# Side-chain substitutions in a minibinder against a DUF5615 protein

The target is a DUF5615 domain-containing protein from Acidobacteriota, or possibly one domain of it. Its binding site combines two helices, a short strand and neighboring loops.

Target sequence: MIVLDEQLNDAQIARDIARWYKGAVINILQLRPHTRIFDDAIPTLLRTIKQPIFVTINYTDFWKVAPASNNYCIICFKLSANEMYLISELLRRVFSLEEFRTKRSRMGAVVSVRGKSLQTYRAS

Starting 69-residue helical binder: MSPEEFLRLLRTISSKADEDPSFAQTQFRLVLDGFLPEIAEAGARLALEHRDEFSEPEVRMLREFLARQ

The two are predicted to dock like this:
């Protein structure tokens, strides 16, 4: 399951991902529509989902801040708001990499995507 | 996650069916299978208590999900 951060709430983003991704694609606002989810509550929420991939452009609040855990994957894109339309294409490229090709291989990683640069830290 | 939070997720997906019925129906099914079984089972049972808020295909998906648990 792909869980999109609240800024990625354009329905076209989820539809673009769903063209190639076989799992569910939801926005985190669909889980908590009446209450803002604080960034430190996101890891606990993700533990209720099977092999979730959390996708965000809130780079500074997650990269090197979020704990890595084998219960989830977090992917941080260094993008501006007007570049959010690139998410589906960029995410597909990350999932095509050998390190991230399977649901299992993604778990435990916090990934930074910045231009052509990809960095990762992992649980354990 | 509570059964009420899961029910709200299902309501939100269902409410978008008028805009994109095929996508909404696919997401409804995939969400049931995407959460831990204890979460999705409790939420699906609660959704059937509110079955008049869901379409006939959605009610069928809930029943089929629970039958295979």
């Amino acid at each position: 399951m792909i869980v999109l951060d609240e800024q990625l709430n354009d329905a076209q983003i989820a539809r673009d991902i769903a063209r190639w991704y076989k799992g569910a694609v939801i926005n985190i606002l669909q889980l908590r529509p009446h209450t803002r989810i604080f960034d430190d509550a996101i890891p606990t929420l993700l533990r209720t989902i099977k092999q979730p991939i959390f996708v965000t452009i809130n780079y500074t609040d997650f990269w090197k801040v979020a704990p890595a855990s084998n219960n989830y994957c977090i992917i941080c894109f260094k993008l501006s708001a007007n570049e959010m339309y690139l998410i589906s294409e960029l995410l597909r490229r990350v999932f095509s990499l050998e390190e991230f090709r399977t649901k299992r291989s993604r778990m435990g990683a916090v990934v930074s995507v910045r231009g052509k640069s990809l960095q990762t830290y992992r649980a354990s | 996650m509570s059964p009420e939070e899961f029910l709200r997720l299902l309501r939100t997906i269902s409410s978008k069916a008028d805009e994109d019925p095929s996508f909404a129906q696919t997401q409804f099914r995939l969400v049931l299978d995407g959460f831990l079984p204890e979460i999705a089972e409790a939420g699906a049972r609660l959704a059937l208590e509110h079955r008049d808020e869901f379409s006939e295909p959605e009610v069928r998906m809930l029943r089929e999900f629970l039958a295979r648990q």

All structures and effects on binding come from modeling, and none has been tested experimentally. Each mutant is built from, and compared with, the best design so far, called the incumbent.

## L30V

Binder Leu30, in helix 2, lies against target Gly23 and Ala24. Shortening it is predicted to be damaging. Valine retains only Ala24, the binder shifts, and the salt bridge from its Glu5 to target Arg32 disappears. The branched side chain may lack the necessary reach.

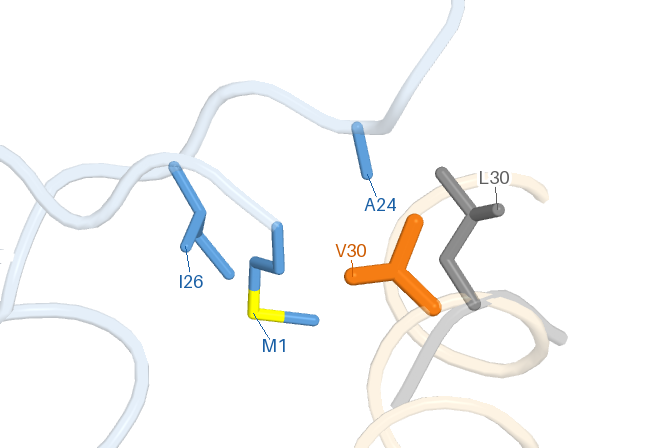
L30V near target Met1, Ala24 and Ile26, with the old binder overlaid on the new pose, the old side chain gray, the new one orange and target residues blue. Here and below, any dashes link polar atoms that lie close in one sampled model; the text goes by what most predictions agree on, which may be fewer bonds.

## L9W

Leu9, in binder helix 1, contacts target Gln30 and Leu31. Tryptophan here is predicted to be severely damaging. It additionally reaches target Ile26, but the Glu5 salt bridge and contacts elsewhere are lost, suggesting that the large ring disturbs the fit.

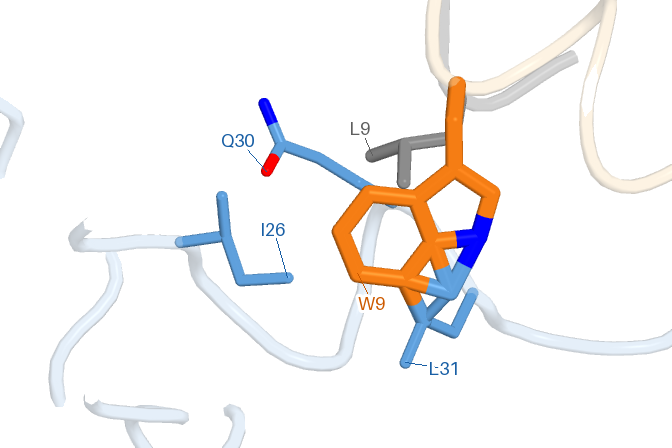
L9W beside target Ile26, Gln30 and Leu31.

## M1N and L30Q

Binder Met1 touches target Leu31 and Thr48, while Leu30 covers target Gly23 and Ala24. The pair is predicted to be highly damaging. Gln30 of the binder adds hydrogen bonds to the backbone of target Lys22 and Ala24, but Asn1 finds no lasting partner. Lost nonpolar packing at either position could be responsible.

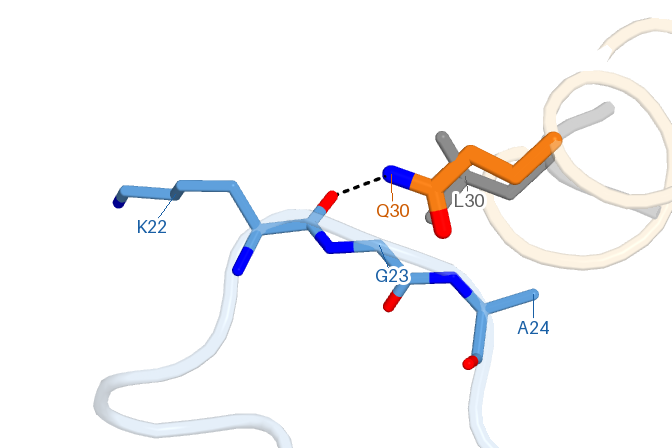
L30Q beside target Lys22, Gly23 and Ala24.

## F23I

In binder helix 2, Phe23 rests against target Ala14, Arg15 and Ala18. The prediction for isoleucine is strongly damaging. It holds none of these contacts, so spanning this helical surface probably takes more than hydrophobicity alone.

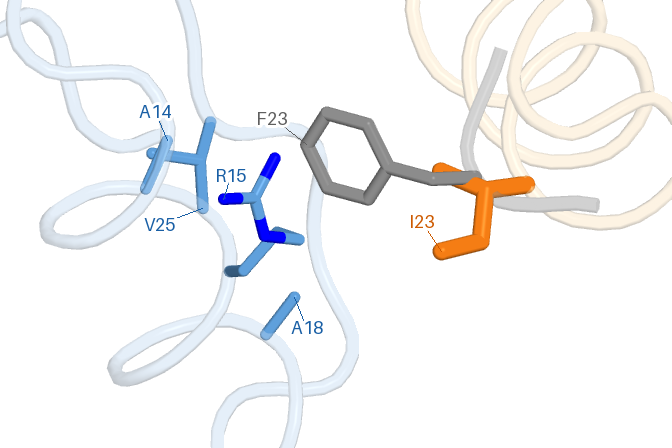
F23I with target Ala14, Arg15, Ala18 and Val25.

## L30A and L36Y

Alongside Leu30 on the target's Gly23 loop, this mutant changes binder loop residue Leu36, which touches target Thr48 and shares a backbone hydrogen bond with it. Together the substitutions are predicted to be damaging. Ala30 keeps both partners and Tyr36 extends to target Ile49 and Lys50, but binder Pro37 loses Lys50. Their separate effects are unresolved.

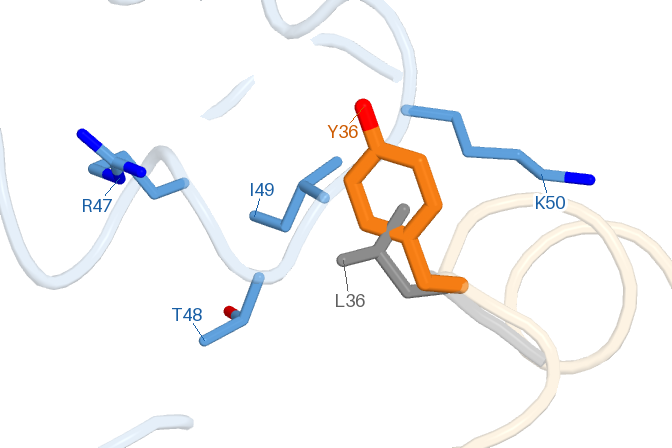
L36Y beside target Arg47, Thr48, Ile49 and Lys50.

## L36F and P37N

Binder Leu36 meets target Thr48, and Pro37, at the start of helix 3, meets target Lys50. Replacing both is predicted to be damaging. Phe36 spreads across target Arg47 through Lys50 and Asn37 hydrogen-bonds to Lys50, yet binder Asp33 loses its backbone bond to that lysine. Removing the rigid proline may loosen the turn.

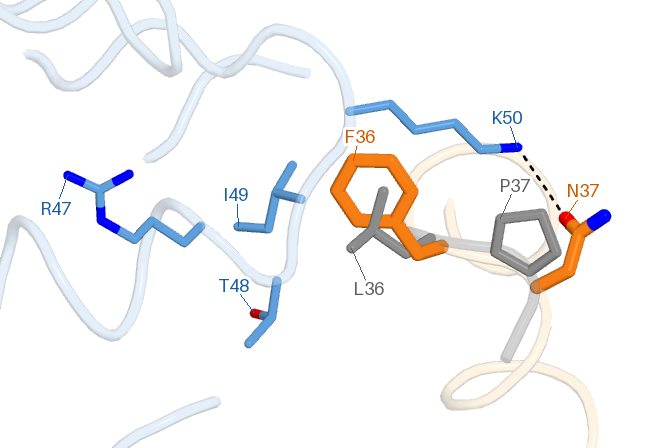
L36F and P37N along target Arg47 through Lys50.

## L30F

Here an aromatic ring replaces binder Leu30 over target Gly23 and Ala24. It is predicted to be tolerated, with essentially no change, and the incumbent stays. Phenylalanine keeps both contacts and adds target Lys22, suggesting room for a larger nonpolar group but little reward.

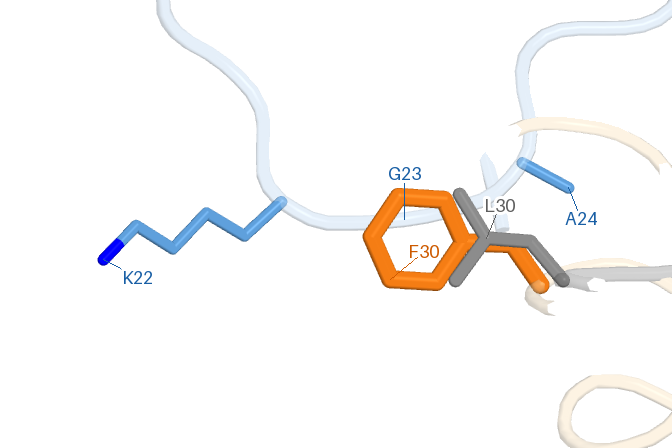
L30F beside target Lys22, Gly23 and Ala24.

## V31I and L36E

Val31, in binder helix 2, only grazes target Met1, Ala24 and Ile26, while Leu36 lies on target Thr48. This combination is predicted to be very damaging. Ile31 settles against Ile26 and Glu36 retains the Thr48 contacts, so the contacts offer no explanation. Partly burying a carboxylate is one possible cost.

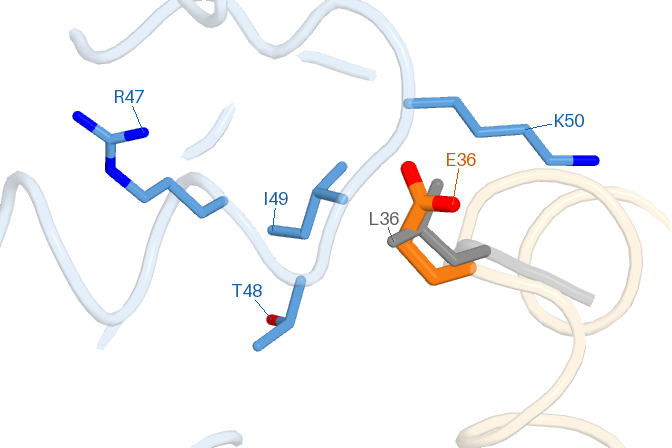
L36E beside target Arg47 through Lys50.

## T12H and F35Y

Binder Thr12, in helix 1, touches target Gln30, and loop residue Phe35 sits among target Met1, Leu31, Thr48 and Ile49. A damaging effect is predicted. His12 gains a hydrogen bond to Gln30, whereas Tyr35 loses Leu31. The hydroxyl may suit this largely nonpolar pocket poorly, although it is not tested alone.

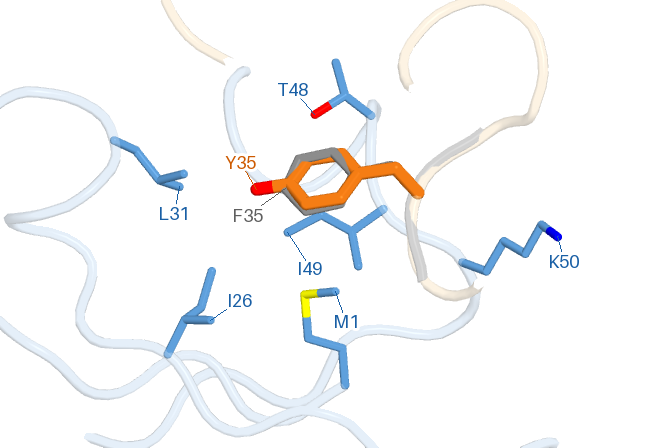
F35Y among target Met1, Ile26, Leu31, Thr48, Ile49 and Lys50.

## E5Q and F23I

Glu5, in binder helix 1, pairs with target Arg32, and Phe23 covers target Ala14, Arg15 and Ala18. The mutant is predicted to be damaging. Neutral Gln5 cannot form the salt bridge, and Ile23 again disengages. The penalty is smaller than for F23I alone, which the contacts leave unexplained, so the bridge's value is uncertain.

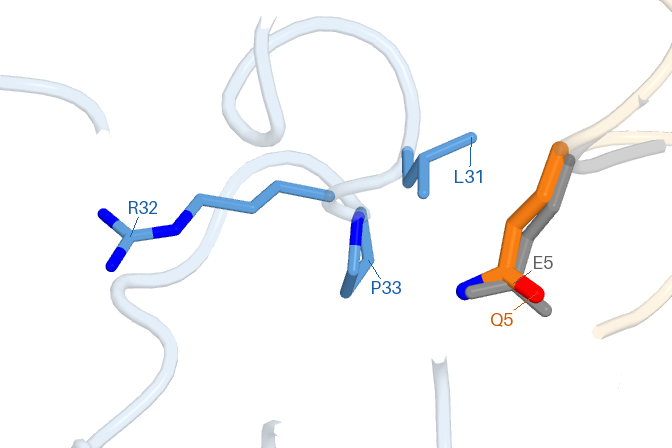
E5Q near target Leu31, Arg32 and Pro33.

## F35H

Binder Phe35 occupies the pocket formed by target Met1, Leu31, Thr48 and Ile49. Histidine is predicted to be severely damaging. Only Met1 and Ile49 remain in contact, probably because the smaller, polar ring fills this space poorly.

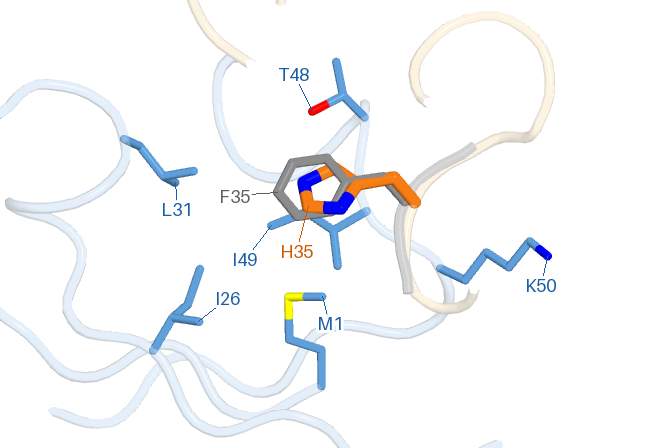
F35H among target Met1, Ile26, Leu31, Thr48, Ile49 and Lys50.

## Q27E and L36A

Gln27, in binder helix 2, hydrogen-bonds to the backbone of target Val25, while Leu36 contacts target Thr48. These substitutions are predicted to be highly damaging. The binder cannot be placed reliably, so its new contacts are unknown. Glutamate lacks glutamine's hydrogen-bond donor and alanine offers less packing surface; either could matter.

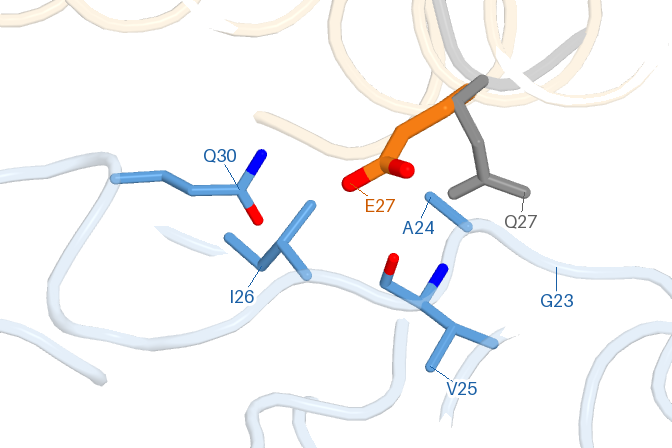
Q27E overlaid on the earlier design's pose, near target Gly23, Ala24, Val25, Ile26 and Gln30.

## G34E

Gly34, at the end of binder helix 2, makes a backbone hydrogen bond with target Lys50. Glutamate is predicted to be advantageous, and this mutant becomes the incumbent. Glu34 preserves that bond, contacts target Met1, Gly23 and Ala24, and hydrogen-bonds to the Met1 and Ala24 backbones. It may both fill a gap and steady the helix.

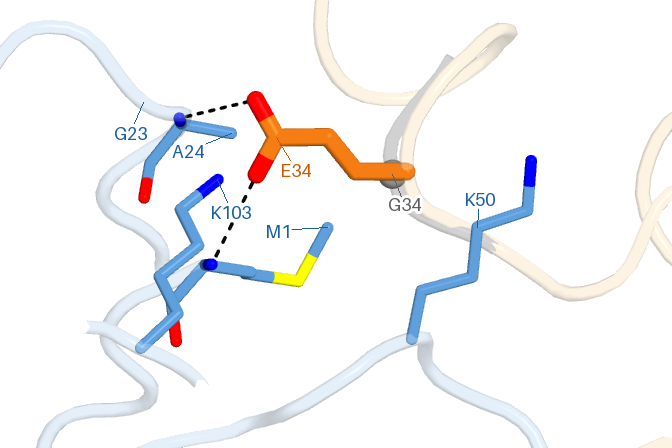
G34E with target Met1, Gly23, Ala24, Lys50 and Lys103.

## V31R and L36F

In the new incumbent, Val31 touches target Met1 and Leu36 still meets target Thr48. Changing both is predicted to be strongly damaging. Arg31 trades Met1 for a hydrogen bond to target Gln30, and Phe36 again spans target Arg47 through Lys50. Binder helix 1 loses its salt bridge and its Leu9 contact with target Leu31, perhaps through crowding.

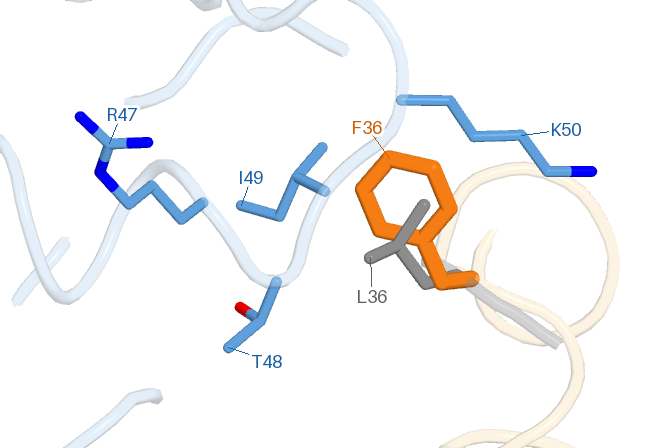
L36F beside target Arg47 through Lys50.

## F23D and E34W

Binder Phe23 now contacts target Ala14 and Ala18, and Glu34 bonds to target Met1, Ala24 and Lys50. The pair is predicted to be very damaging. Asp23 disengages, Trp34 lies against target Met1, Ile26 and Leu31, and the binder moves. Given F23I, losing the phenylalanine could suffice, though the bulky tryptophan may contribute.

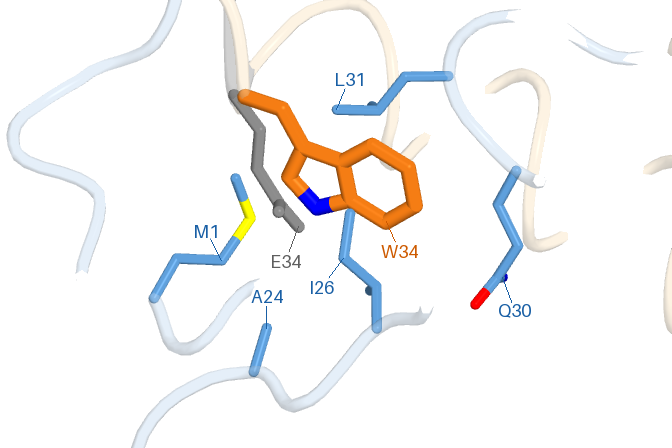
E34W near target Met1, Ala24, Ile26, Gln30 and Leu31, with the old binder overlaid on the new pose.

## K16L and E34A

Lys16, in binder helix 1, has no persistent target partner, whereas Glu34 engages target Met1, Gly23, Ala24 and Lys50. The mutant is predicted to be advantageous, and both substitutions enter the incumbent. Leu16 just brushes target Gln30, to which binder Thr12 gains a hydrogen bond. Ala34 keeps only the Met1 contact and the Lys50 backbone bond. Glutamate's extra bonds thus appear dispensable, and alanine likewise favors a helix more than glycine does, but neither substitution can be credited alone.

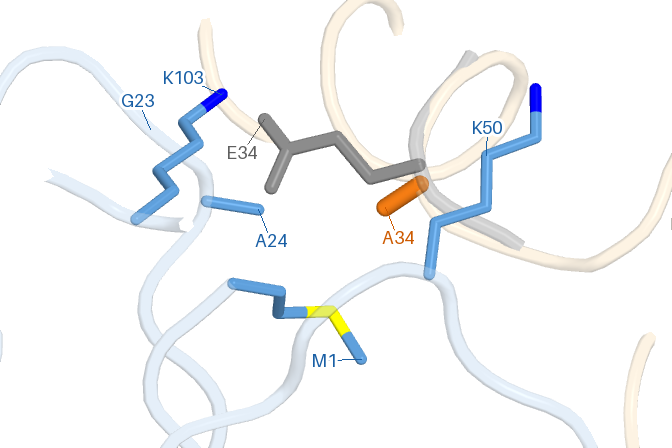
E34A with target Met1, Gly23, Ala24, Lys50 and Lys103.

## S2P and T12S

Ser2, in the binder's N-terminal loop, stays clear of the target, while Thr12 touches and hydrogen-bonds to target Gln30. Predicted to be advantageous, this pair gives a new incumbent. Pro2 remains unengaged and Ser12 keeps both interactions, so the contacts do not account for the gain. Proline might stabilize the start of helix 1.

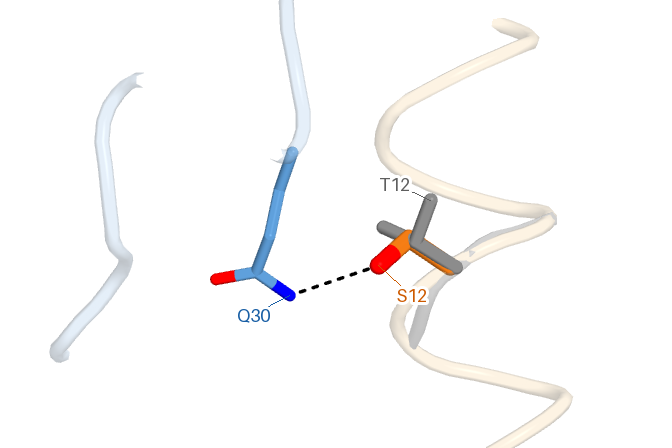
T12S beside target Gln30.

## What the target favors

The best design carries S2P, T12S, K16L and G34A. It has a confidently modeled interface and is predicted to be a large improvement on the start.

Final sequence: MPPEEFLRLLRSISSLADEDPSFAQTQFRLVLDAFLPEIAEAGARLALEHRDEFSEPEVRMLREFLARQ

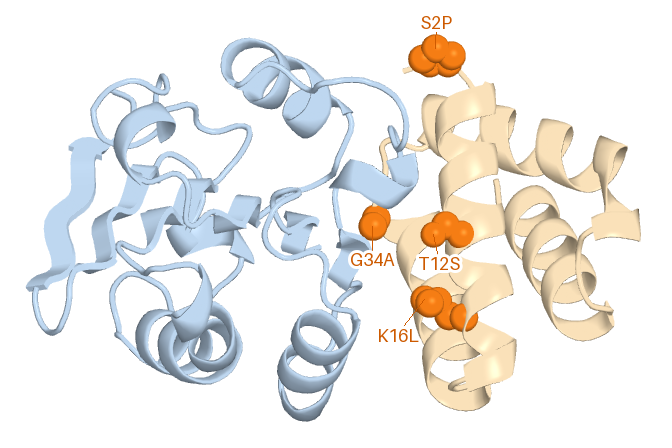
The final complex, with the target pale blue, the binder pale orange and side chains that differ from the start as orange spheres.

The predictions most clearly favor phenylalanine at two binder positions: 23, across target Ala14, Arg15 and Ala18, and 35, against target Met1, Leu31 and Ile49. They prefer leucine to tryptophan at 9, beside target Ile26, Gln30 and Leu31, and accept leucine or phenylalanine at 30, over target Gly23 and Ala24. Position 34 fares well with alanine or glutamate, each touching target Met1.

The favored polar contacts join binder Glu5 to target Arg32, Ser12 to target Gln30, and Arg8 and Gln27 to the backbones of target Leu31 and Val25, respectively. The backbone of binder residues 33, 34 and 36 holds target Lys50 and Thr48. Binder Met1, Gln27, Val31, Leu36 and Pro37 seem best retained, although they are only ever changed in pairs.

The predictions argue against smaller or more polar replacements for either phenylalanine, valine at 30, and extra bulk introduced merely to add contacts.